The target is a bacteriocin immunity protein from a hydrothermal vent metagenome: MPTKESVEYEWETLIQRLRNREATTQELQETLALLLKYHAKVPKKLDEKYAELFLLLCNHPNTNKKLIIDFDKALERKNPDSVKAINKALMQGLNARG

The starting binder is an antibody Fv: VH: QVQLVQSGAEVKKPGSSVKVSCKASGYTISGRFIHWVRQAPGQGLEWIGYIVPFFGGTEYNQKFKDKATITADESTNTAYMELSSLRSEDTAVYYCARLGEDSSYWGQGTLVTVSS VL: DIQMTQSPSTLSASVGDRVTITCSASSSVNNVHWYQQKPGKAPKLLIYTTSNLQSGVPARFSGSGSGTEFTLTISSLQPDDFATYYCHQRSYFLTTFGQGTKVEVK

A model of the two together, with the target as the first chain:
């Protein structure tokens, strides 16, 4: 049986927090911190999960430039071999917003 | 209300350069795509390239990568496109545009005429 | 990289006609967008993401397709619809317009 902490930090649970259009900027920031703590490994090739993550982050009503930049930079620092894939996911998210 | 307002028409001699401005209002250009598209007289739309200000991305149609340089000034909320080594076939209307998933906003266009 | 070819290049039609414009991509694309342009004006978005009508676009316009073949249909052409139409695709790093289809009065 997963613990309460384990279920709370599952990818699907955190992504649903980003899908919540009512989430506040602070709740986005907390969710992104948990994603960096528990799900920071990014494959060298573009992964659909991280592409969706950036789409949700970049297009959320309560997102902002600082949240996007801080998350992108922190994720890149944790994944030096995957910077091209991360940049591709970021640009996909930004392209959708216009 | 989102608007893109471009600088006025230019008449240039072959071999010179031109810099067209695109000032955005109603939104902040940082983190958004600004595209440049040209249309020669009687011709179709040709994509030149884009910039995503602050995030640093530029990309060019290979046809234009030695012709056009796209920049932005976030402090004035303005994008620029510079065309170098102008030739008569560069005569066209040049548009800046913001092209989102379900929206588009276009500048009014800037006619650049290259003649001797 | 991706070529977008429209057919026909010019179409002569009368008010009331059903008009179909096709857009063929040199390789598979996820979606196309359709723009209308009148002389001296910037293009106007009609249909986004293959089949969705932009706000304020009449219901006589529709879009469909997938892969390499996409269509724009005007079910009953109106005087306001004489214009040039462009298909447009955006990939992550590449943007391509079709060469255009001019719809003119017969």
């Amino acid at each position: 049986m997963p613990t309460k902490e384990s279920v709370e930090y599952e990818w699907e649970t955190l992504i649903q927090r980003l899908r919540n259009r009512e989430a506040t900027t602070q709740e986005l920031q907390e969710t992104l911190a948990l994603l960096l703590k528990y799900h920071a490994k990014v494959p060298k090739k573009l992964d659909e999960k991280y592409a969706e993550l950036f789409l949700l982050l970049c297009n959320h009503p309560n997102t902002n430039k600082k949240l996007i930049i801080d998350f992108d930079k922190a994720l890149e620092r944790k994944n030096p071999d995957s910077v091209k894939a991360i940049n591709k996911a970021l640009m996909q998210g930004l392209n959708a917003r216009g | 209300q989102v608007q893109l307002v471009q600088s006025g028409a230019e008449v240039k001699k072959p071999g010179s350069s031109v810099k067209v401005s695109c000032k955005a209002s109603g939104y902040t250009i940082s983190g958004r795509f600004i595209h440049w598209v040209r249309q020669a007289p009687g011709q179709g739309l040709e994509w030149i390239g884009y910039i995503v200000p602050f995030f640093g991305g530029t990309e060019y149609n290979q046809k234009f990568k030695d012709k056009a340089t796209i920049t932005a000034d976030e402090s004035t909320n303005t994008a620029y496109m510079e065309l170098s080594s102008l030739r008569s076939e560069d005569t066209a209307v040049y548009y800046c545009a913001r092209l989102g998933e379900d929206s588009s906003y276009w500048g009014q266009g800037t006619l650049v005429t290259v003649s001797s | 990289d991706i070529q977008m070819t429209q057919s026909p290049s010019t179409l002569s039609a009368s008010v009331g006609d059903r008009v179909t414009i096709t857009c063929s991509a040199s390789s598979s694309v996820n979606n196309v967008h359709w723009y209308q342009q009148k002389p001296g004006k910037a293009p106007k978005l009609l249909i986004y993401t293959t089949s969705n009508l932009q706000s304020g676009v009449p219901a006589r316009f529709s879009g469909s397709g997938s892969g390499t073949e996409f269509t724009l249909t005007i079910s009953s052409l109106q005087p306001d619809d004489f214009a040039t139409y462009y298909c447009h695709q955006r990939s992550y790093f590449l943007t391509t317009f079709g060469q255009g289809t001019k719809v003119e009065v017969k």

The site is largely helical, covering the face around K65 and I69 and the stretch from N87 to the terminal G98. Binder residues carry H: or L: for the heavy or light chain, target residues have no prefix, and numbering is sequential along each chain. At the start, H:F54 and H:F55 lie against I69, H:R32 and H:F33 hold the target's tail, and L:Y92 and L:F93 meet K88. All structures and changes in binding described here are computed predictions, not experimental observations.

## Tyrosine at H:32

What does H:R32Y do in CDR-H1? Predicted affinity falls. The arginine lies against R97 and G98 and hydrogen-bonds to the backbone of R97, which may outweigh the cost of having two positive charges close together. The tyrosine design cannot be placed reliably, so its contacts are unknown.

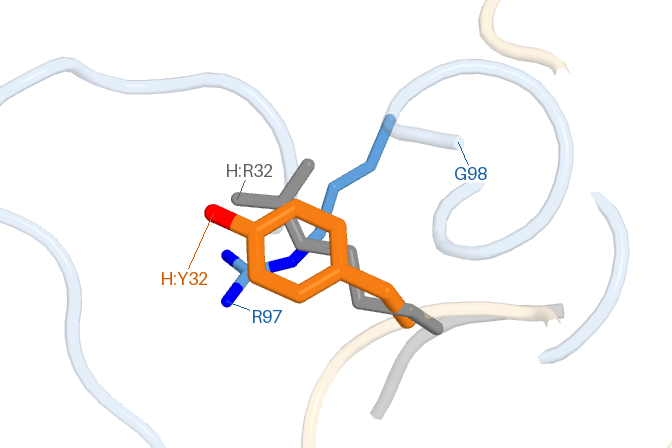
H:R32Y beside R97 and G98, with the old side chain gray, the new one orange and target residues blue. Dashes in these pictures mark polar contacts in a single prediction; the discussion ignores those that don't recur across predictions.

## A hydroxyl at H:54

How much does the small change H:F54Y matter in CDR-H2? The design is predicted to bind far more weakly. Phenylalanine rests on K65 and I69, where an added hydroxyl might lack room or a polar partner, though the new structure is too uncertain to tell.

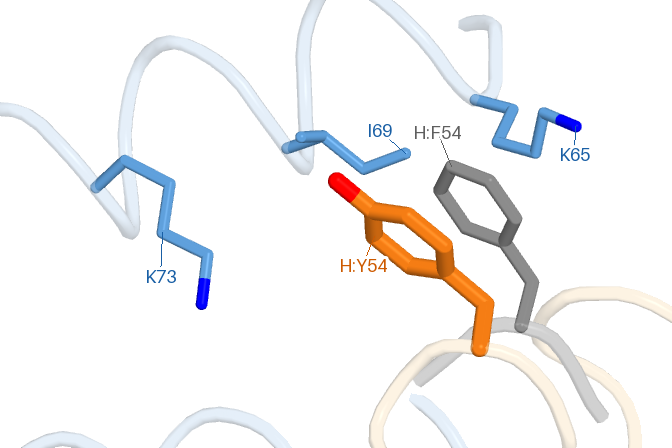
H:F54Y with K65, I69 and K73.

## A shorter acid

What follows from H:E101D in CDR-H3? Predicted affinity rises sharply, and this becomes the best design so far. Both residues make a backbone-to-backbone hydrogen bond with A96, but aspartate also nestles against it, suggesting that the shorter side chain seats the loop better. Elsewhere, H:S30 gains a hydrogen bond to K65, and M91 trades contact with H:F33 and L:F93 for contact with L:Y92.

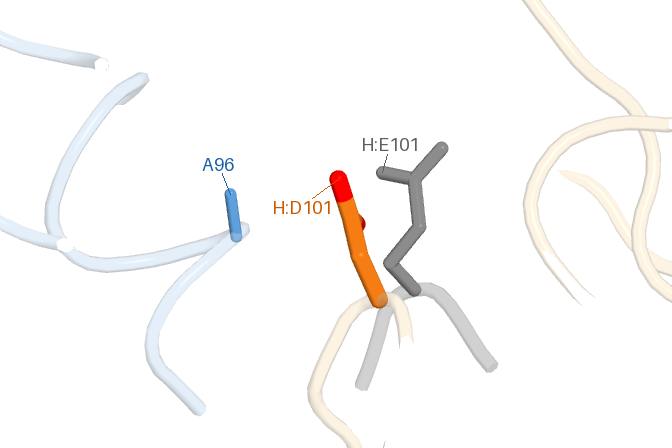
H:E101D next to A96.

## A charge in CDR-L3

With H:E101D in place, how does L:Y92D fare? Modelled binding is much weaker. The tyrosine spreads across K88, M91, Q92 and N95, a surface that a short, charged aspartate probably cannot cover. No dependable structure emerges for this design.

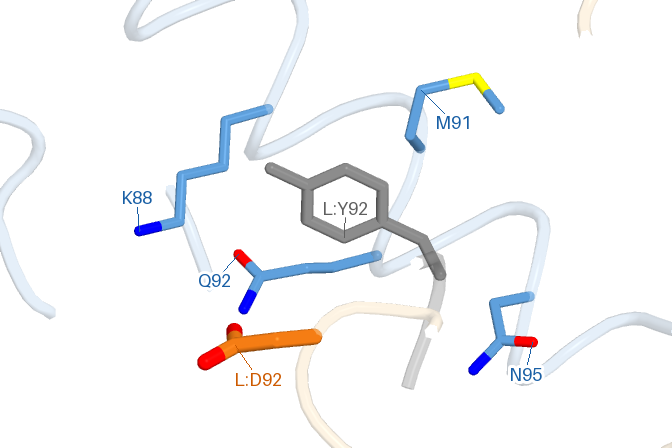
L:Y92D laid onto the earlier design's pose, with K88, M91, Q92 and N95.

## Two serines and an isoleucine

What about H:T28S+H:F54I+L:R90S? Predicted affinity drops steeply, and the binder's placement becomes uncertain. H:T28 in CDR-H1 has no steady contact to lose, but H:F54 touches K65 and I69, and L:R90 in CDR-L3 hydrogen-bonds to both the backbone and side chain of N95. Disturbing either could be costly, but the effects cannot be separated.

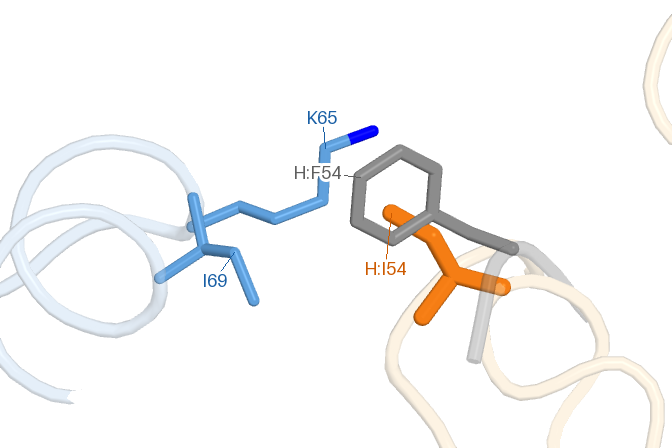
H:F54I overlaid on the earlier design's pose, near K65 and I69.

## Glycine at H:101

What happens when H:D101G removes a side chain? The design is expected to bind far more weakly, and its contacts cannot be assigned. Glycine could in principle keep the backbone bond to A96, so the likelier costs are lost packing on that residue and a floppier loop.

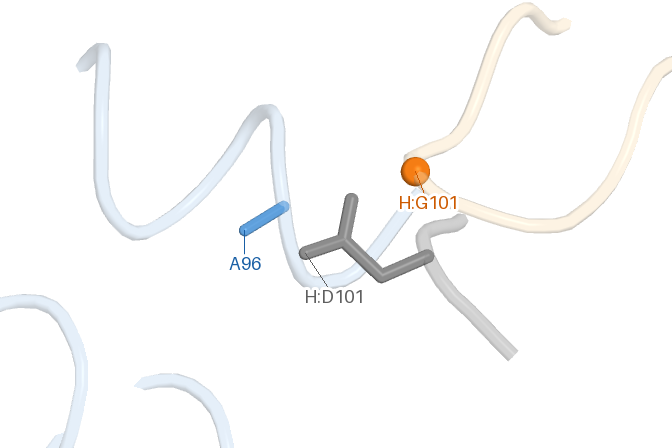
H:D101G beside A96.

## Rearranging charges

How does H:R32Y+H:F55K+L:Y92D compare? Predicted affinity is about unchanged, and the substitutions are not kept. H:Y32 still touches R97 and G98, without the like charge, while L:D92 makes no steady contact. In CDR-H2, H:K55 gives up phenylalanine's packing on I69 and L94 for salt bridges to D72 and E76, a hydrogen bond to N87 and contact with L90. Since the other two substitutions each lower predicted affinity alone, the lysine may be compensating.

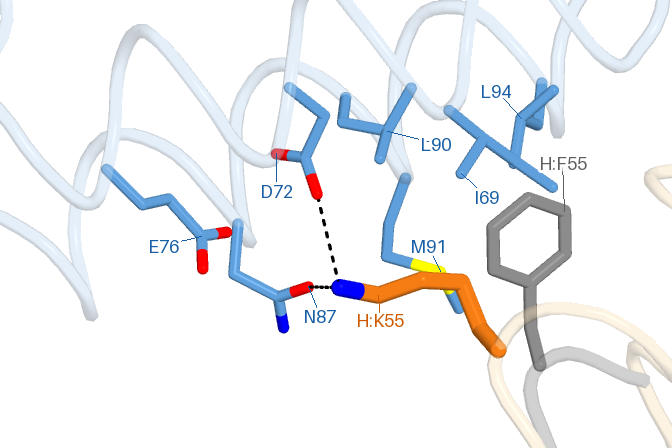
H:F55K among I69, D72, E76, N87, L90, M91 and L94.

## Lysine, methionine and leucine

Where does H:G31K+H:Y50M+L:R90L lead? It brings a large fall in predicted affinity, with no trustworthy structure. H:G31 in CDR-H1 only grazes L94 and R97, as H:Y50 in CDR-H2 does M91. Leucine cannot reproduce the side-chain hydrogen bonds of an arginine, so losing the hold of L:R90 on N95 is a plausible cause, though not an isolated one.

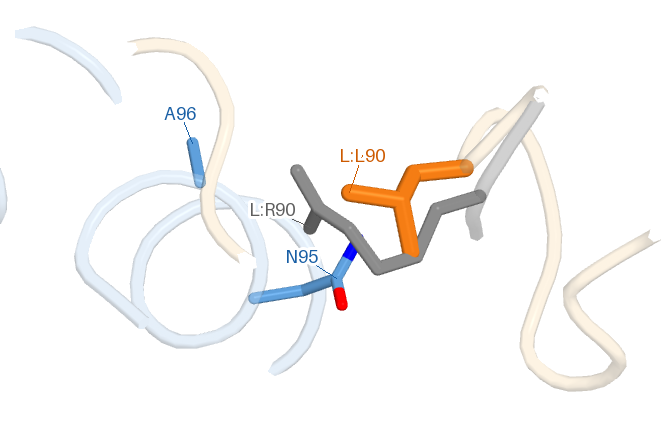
L:R90L set onto the earlier design's pose, with N95 and A96.

## Both CDR3 loops

What comes of H:L99I+H:D101L+L:Y92D? Binding is predicted to be much weaker, and the new arrangement is unresolved. H:L99 only brushes N95 and G98, whereas the other substitutions replace the aspartate at A96 and the ring spanning K88 to N95. L:Y92D is costly even alone, so this says little about the two heavy-chain changes.

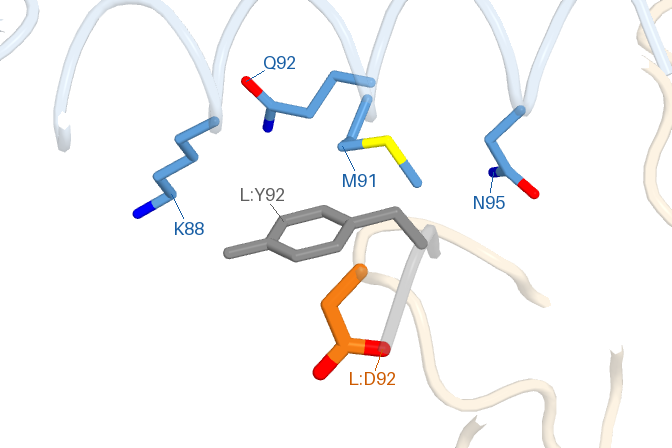
L:Y92D placed on the earlier design's pose, against K88, M91, Q92 and N95.

## Across the heavy-chain loops

What is the effect of H:G31L+H:F55K+H:G100T? The design is predicted to bind more tightly, and all three join H:E101D in the best design so far. Where glycine scarcely reached the target, H:L31 fits against K65, I68, I69 and L94, and its backbone hydrogen-bonds to R97. H:K55 again bridges to D72 and E76, and H:T100 turns a glancing contact into packing on R97 and G98.

Leucine may take over the nonpolar patch that H:F55 vacates while lysine reaches the acids, but no single substitution can be credited.

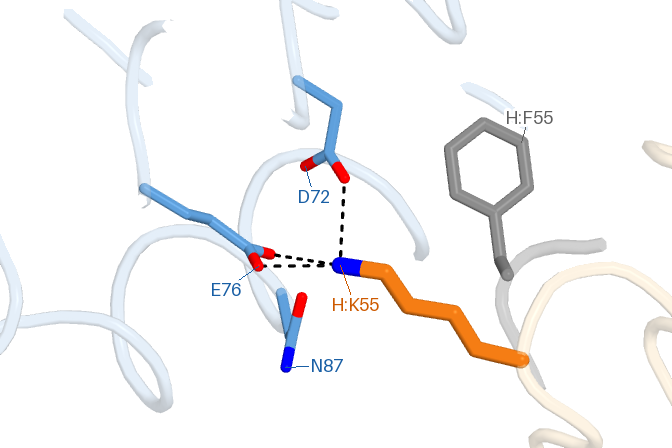
H:F55K with D72, E76 and N87, the old binder laid onto the new pose.

## Isoleucine at H:54

What does H:F54I do by itself? Predicted affinity falls a long way. The ring now spans I69, K73 and L90, whereas isoleucine reaches K65 and I69. The backbone bonds from H:L31 to R97 and H:D101 to A96 also vanish, suggesting a shift that a new salt bridge between H:E74 and K65 does not repay.

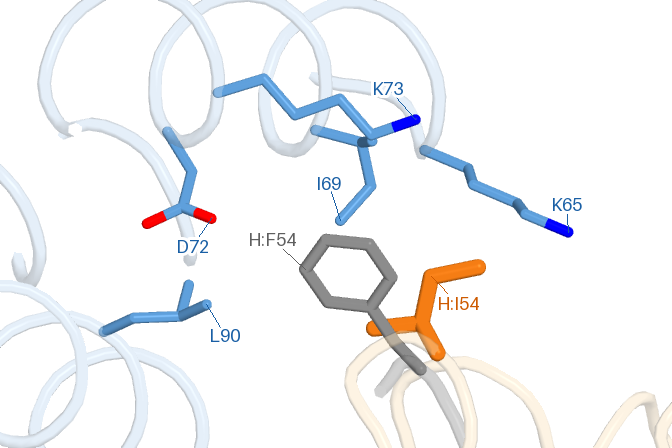
H:F54I amid K65, I69, D72, K73 and L90.

## CDR-H1 and CDR-H2 together

How does the binder respond to H:R32Y+H:V52L+H:G57I? It is computed to bind far more weakly. H:L52 meets L94 instead of M91, which H:I57 now covers. H:Y32 hydrogen-bonds to R97 but leaves G98, as does H:F33. Despite new hydrogen bonds from CDR-H3, this altered grip on the tail may be the cost, although any of the three could contribute.

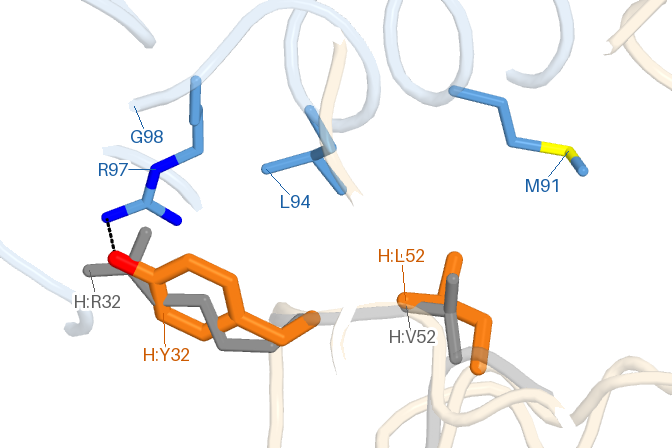
H:R32Y+H:V52L with M91, L94, R97 and G98.

## Isoleucine at L:91

Does L:S91I in CDR-L3 make a difference? Yes, predicted affinity falls. Serine only skims N95, and isoleucine finds no steady partner. The effect seems indirect, since H:L31 and H:R32 lose their hydrogen bonds to R97 and H:F54 leaves K73.

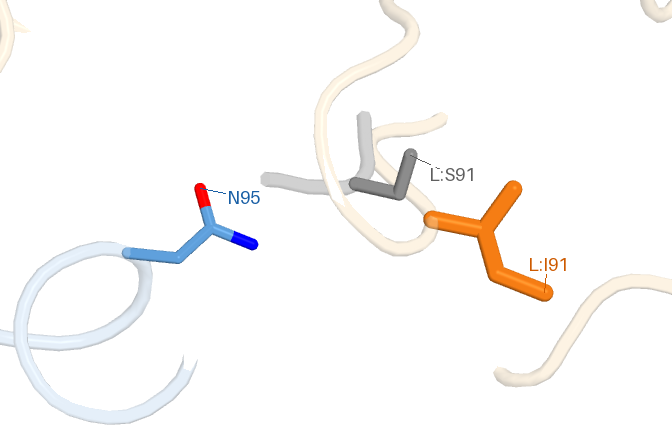
L:S91I near N95.

## Threonine at H:102

And H:D102T in CDR-H3? This design is predicted to bind more weakly. Neither residue has a steady target contact, so direct interactions do not explain it. The backbone bonds from H:L31 to R97 and H:F33 to G98 disappear, although H:R32 gains a bond to G98, so the aspartate may help organize the loops.

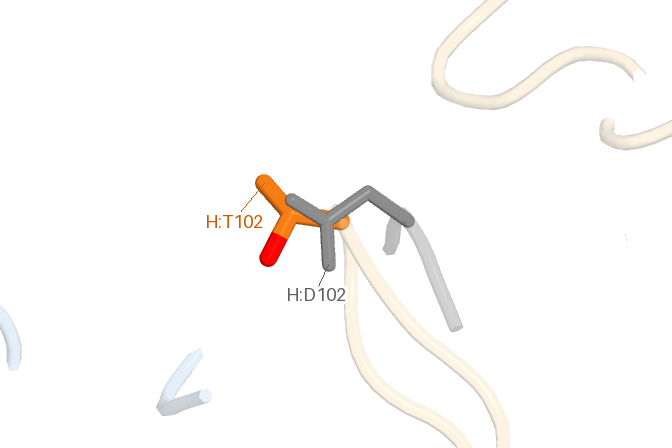
H:D102T, with no target residue close enough to draw.

## Returning to H:32

How does H:R32Y behave alone, now that its neighbour is leucine? Predicted affinity falls sharply. Tyrosine still touches R97 but loses arginine's bond to that backbone and its contact with G98. H:F33 also releases G98, and H:R98 loses a bond to R97 while H:T100 gains one. Arginine therefore appears to help position the whole tail.

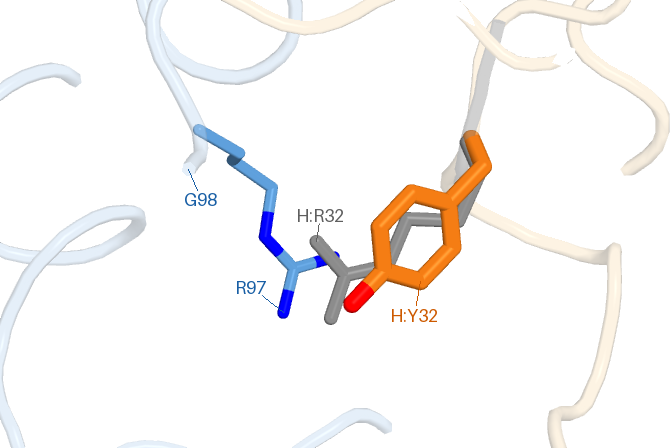
H:R32Y alongside R97 and G98.

## What this target wants

The best design overall carries H:G31L+H:F55K+H:G100T+H:E101D and is predicted to bind far more tightly than the start: VH: QVQLVQSGAEVKKPGSSVKVSCKASGYTISLRFIHWVRQAPGQGLEWIGYIVPFKGGTEYNQKFKDKATITADESTNTAYMELSSLRSEDTAVYYCARLTDDSSYWGQGTLVTVSS VL: DIQMTQSPSTLSASVGDRVTITCSASSSVNNVHWYQQKPGKAPKLLIYTTSNLQSGVPARFSGSGSGTEFTLTISSLQPDDFATYYCHQRSYFLTTFGQGTKVEVK

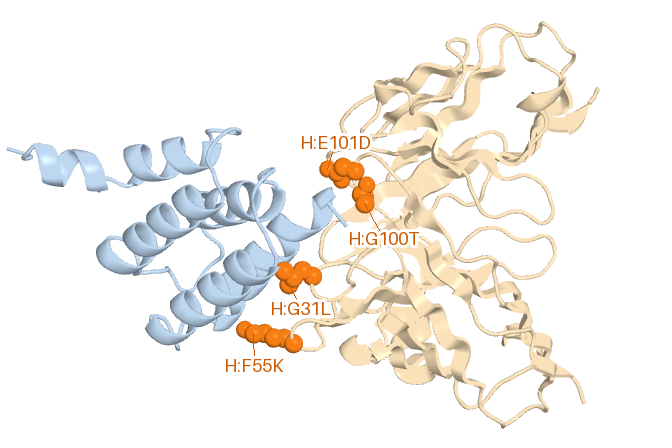
The whole final complex, with the target pale blue, the binder pale orange and side chains that differ from the start as orange spheres.

The predictions favor a binder that hydrogen-bonds to the target's backbone from N95 to G98, using arginines at H:32, H:98 and L:90 and the backbones of H:F33 and H:D101. Aspartate at H:101, preferred over glutamate and glycine, is the only gain traced to a single substitution.

On the helices, they favor phenylalanine at H:54 and tyrosine at L:92. Leucine at H:31 on the nonpolar patch, lysine at H:55 facing D72 and E76, and threonine at H:100 beside the tail are supported as a set.

They argue against tyrosine at H:32, even though it removes a like charge, and against tyrosine or isoleucine at H:54 and aspartate at L:92. They also favor keeping L:S91 and H:D102, which hardly meet the target but seem to support the residues that do.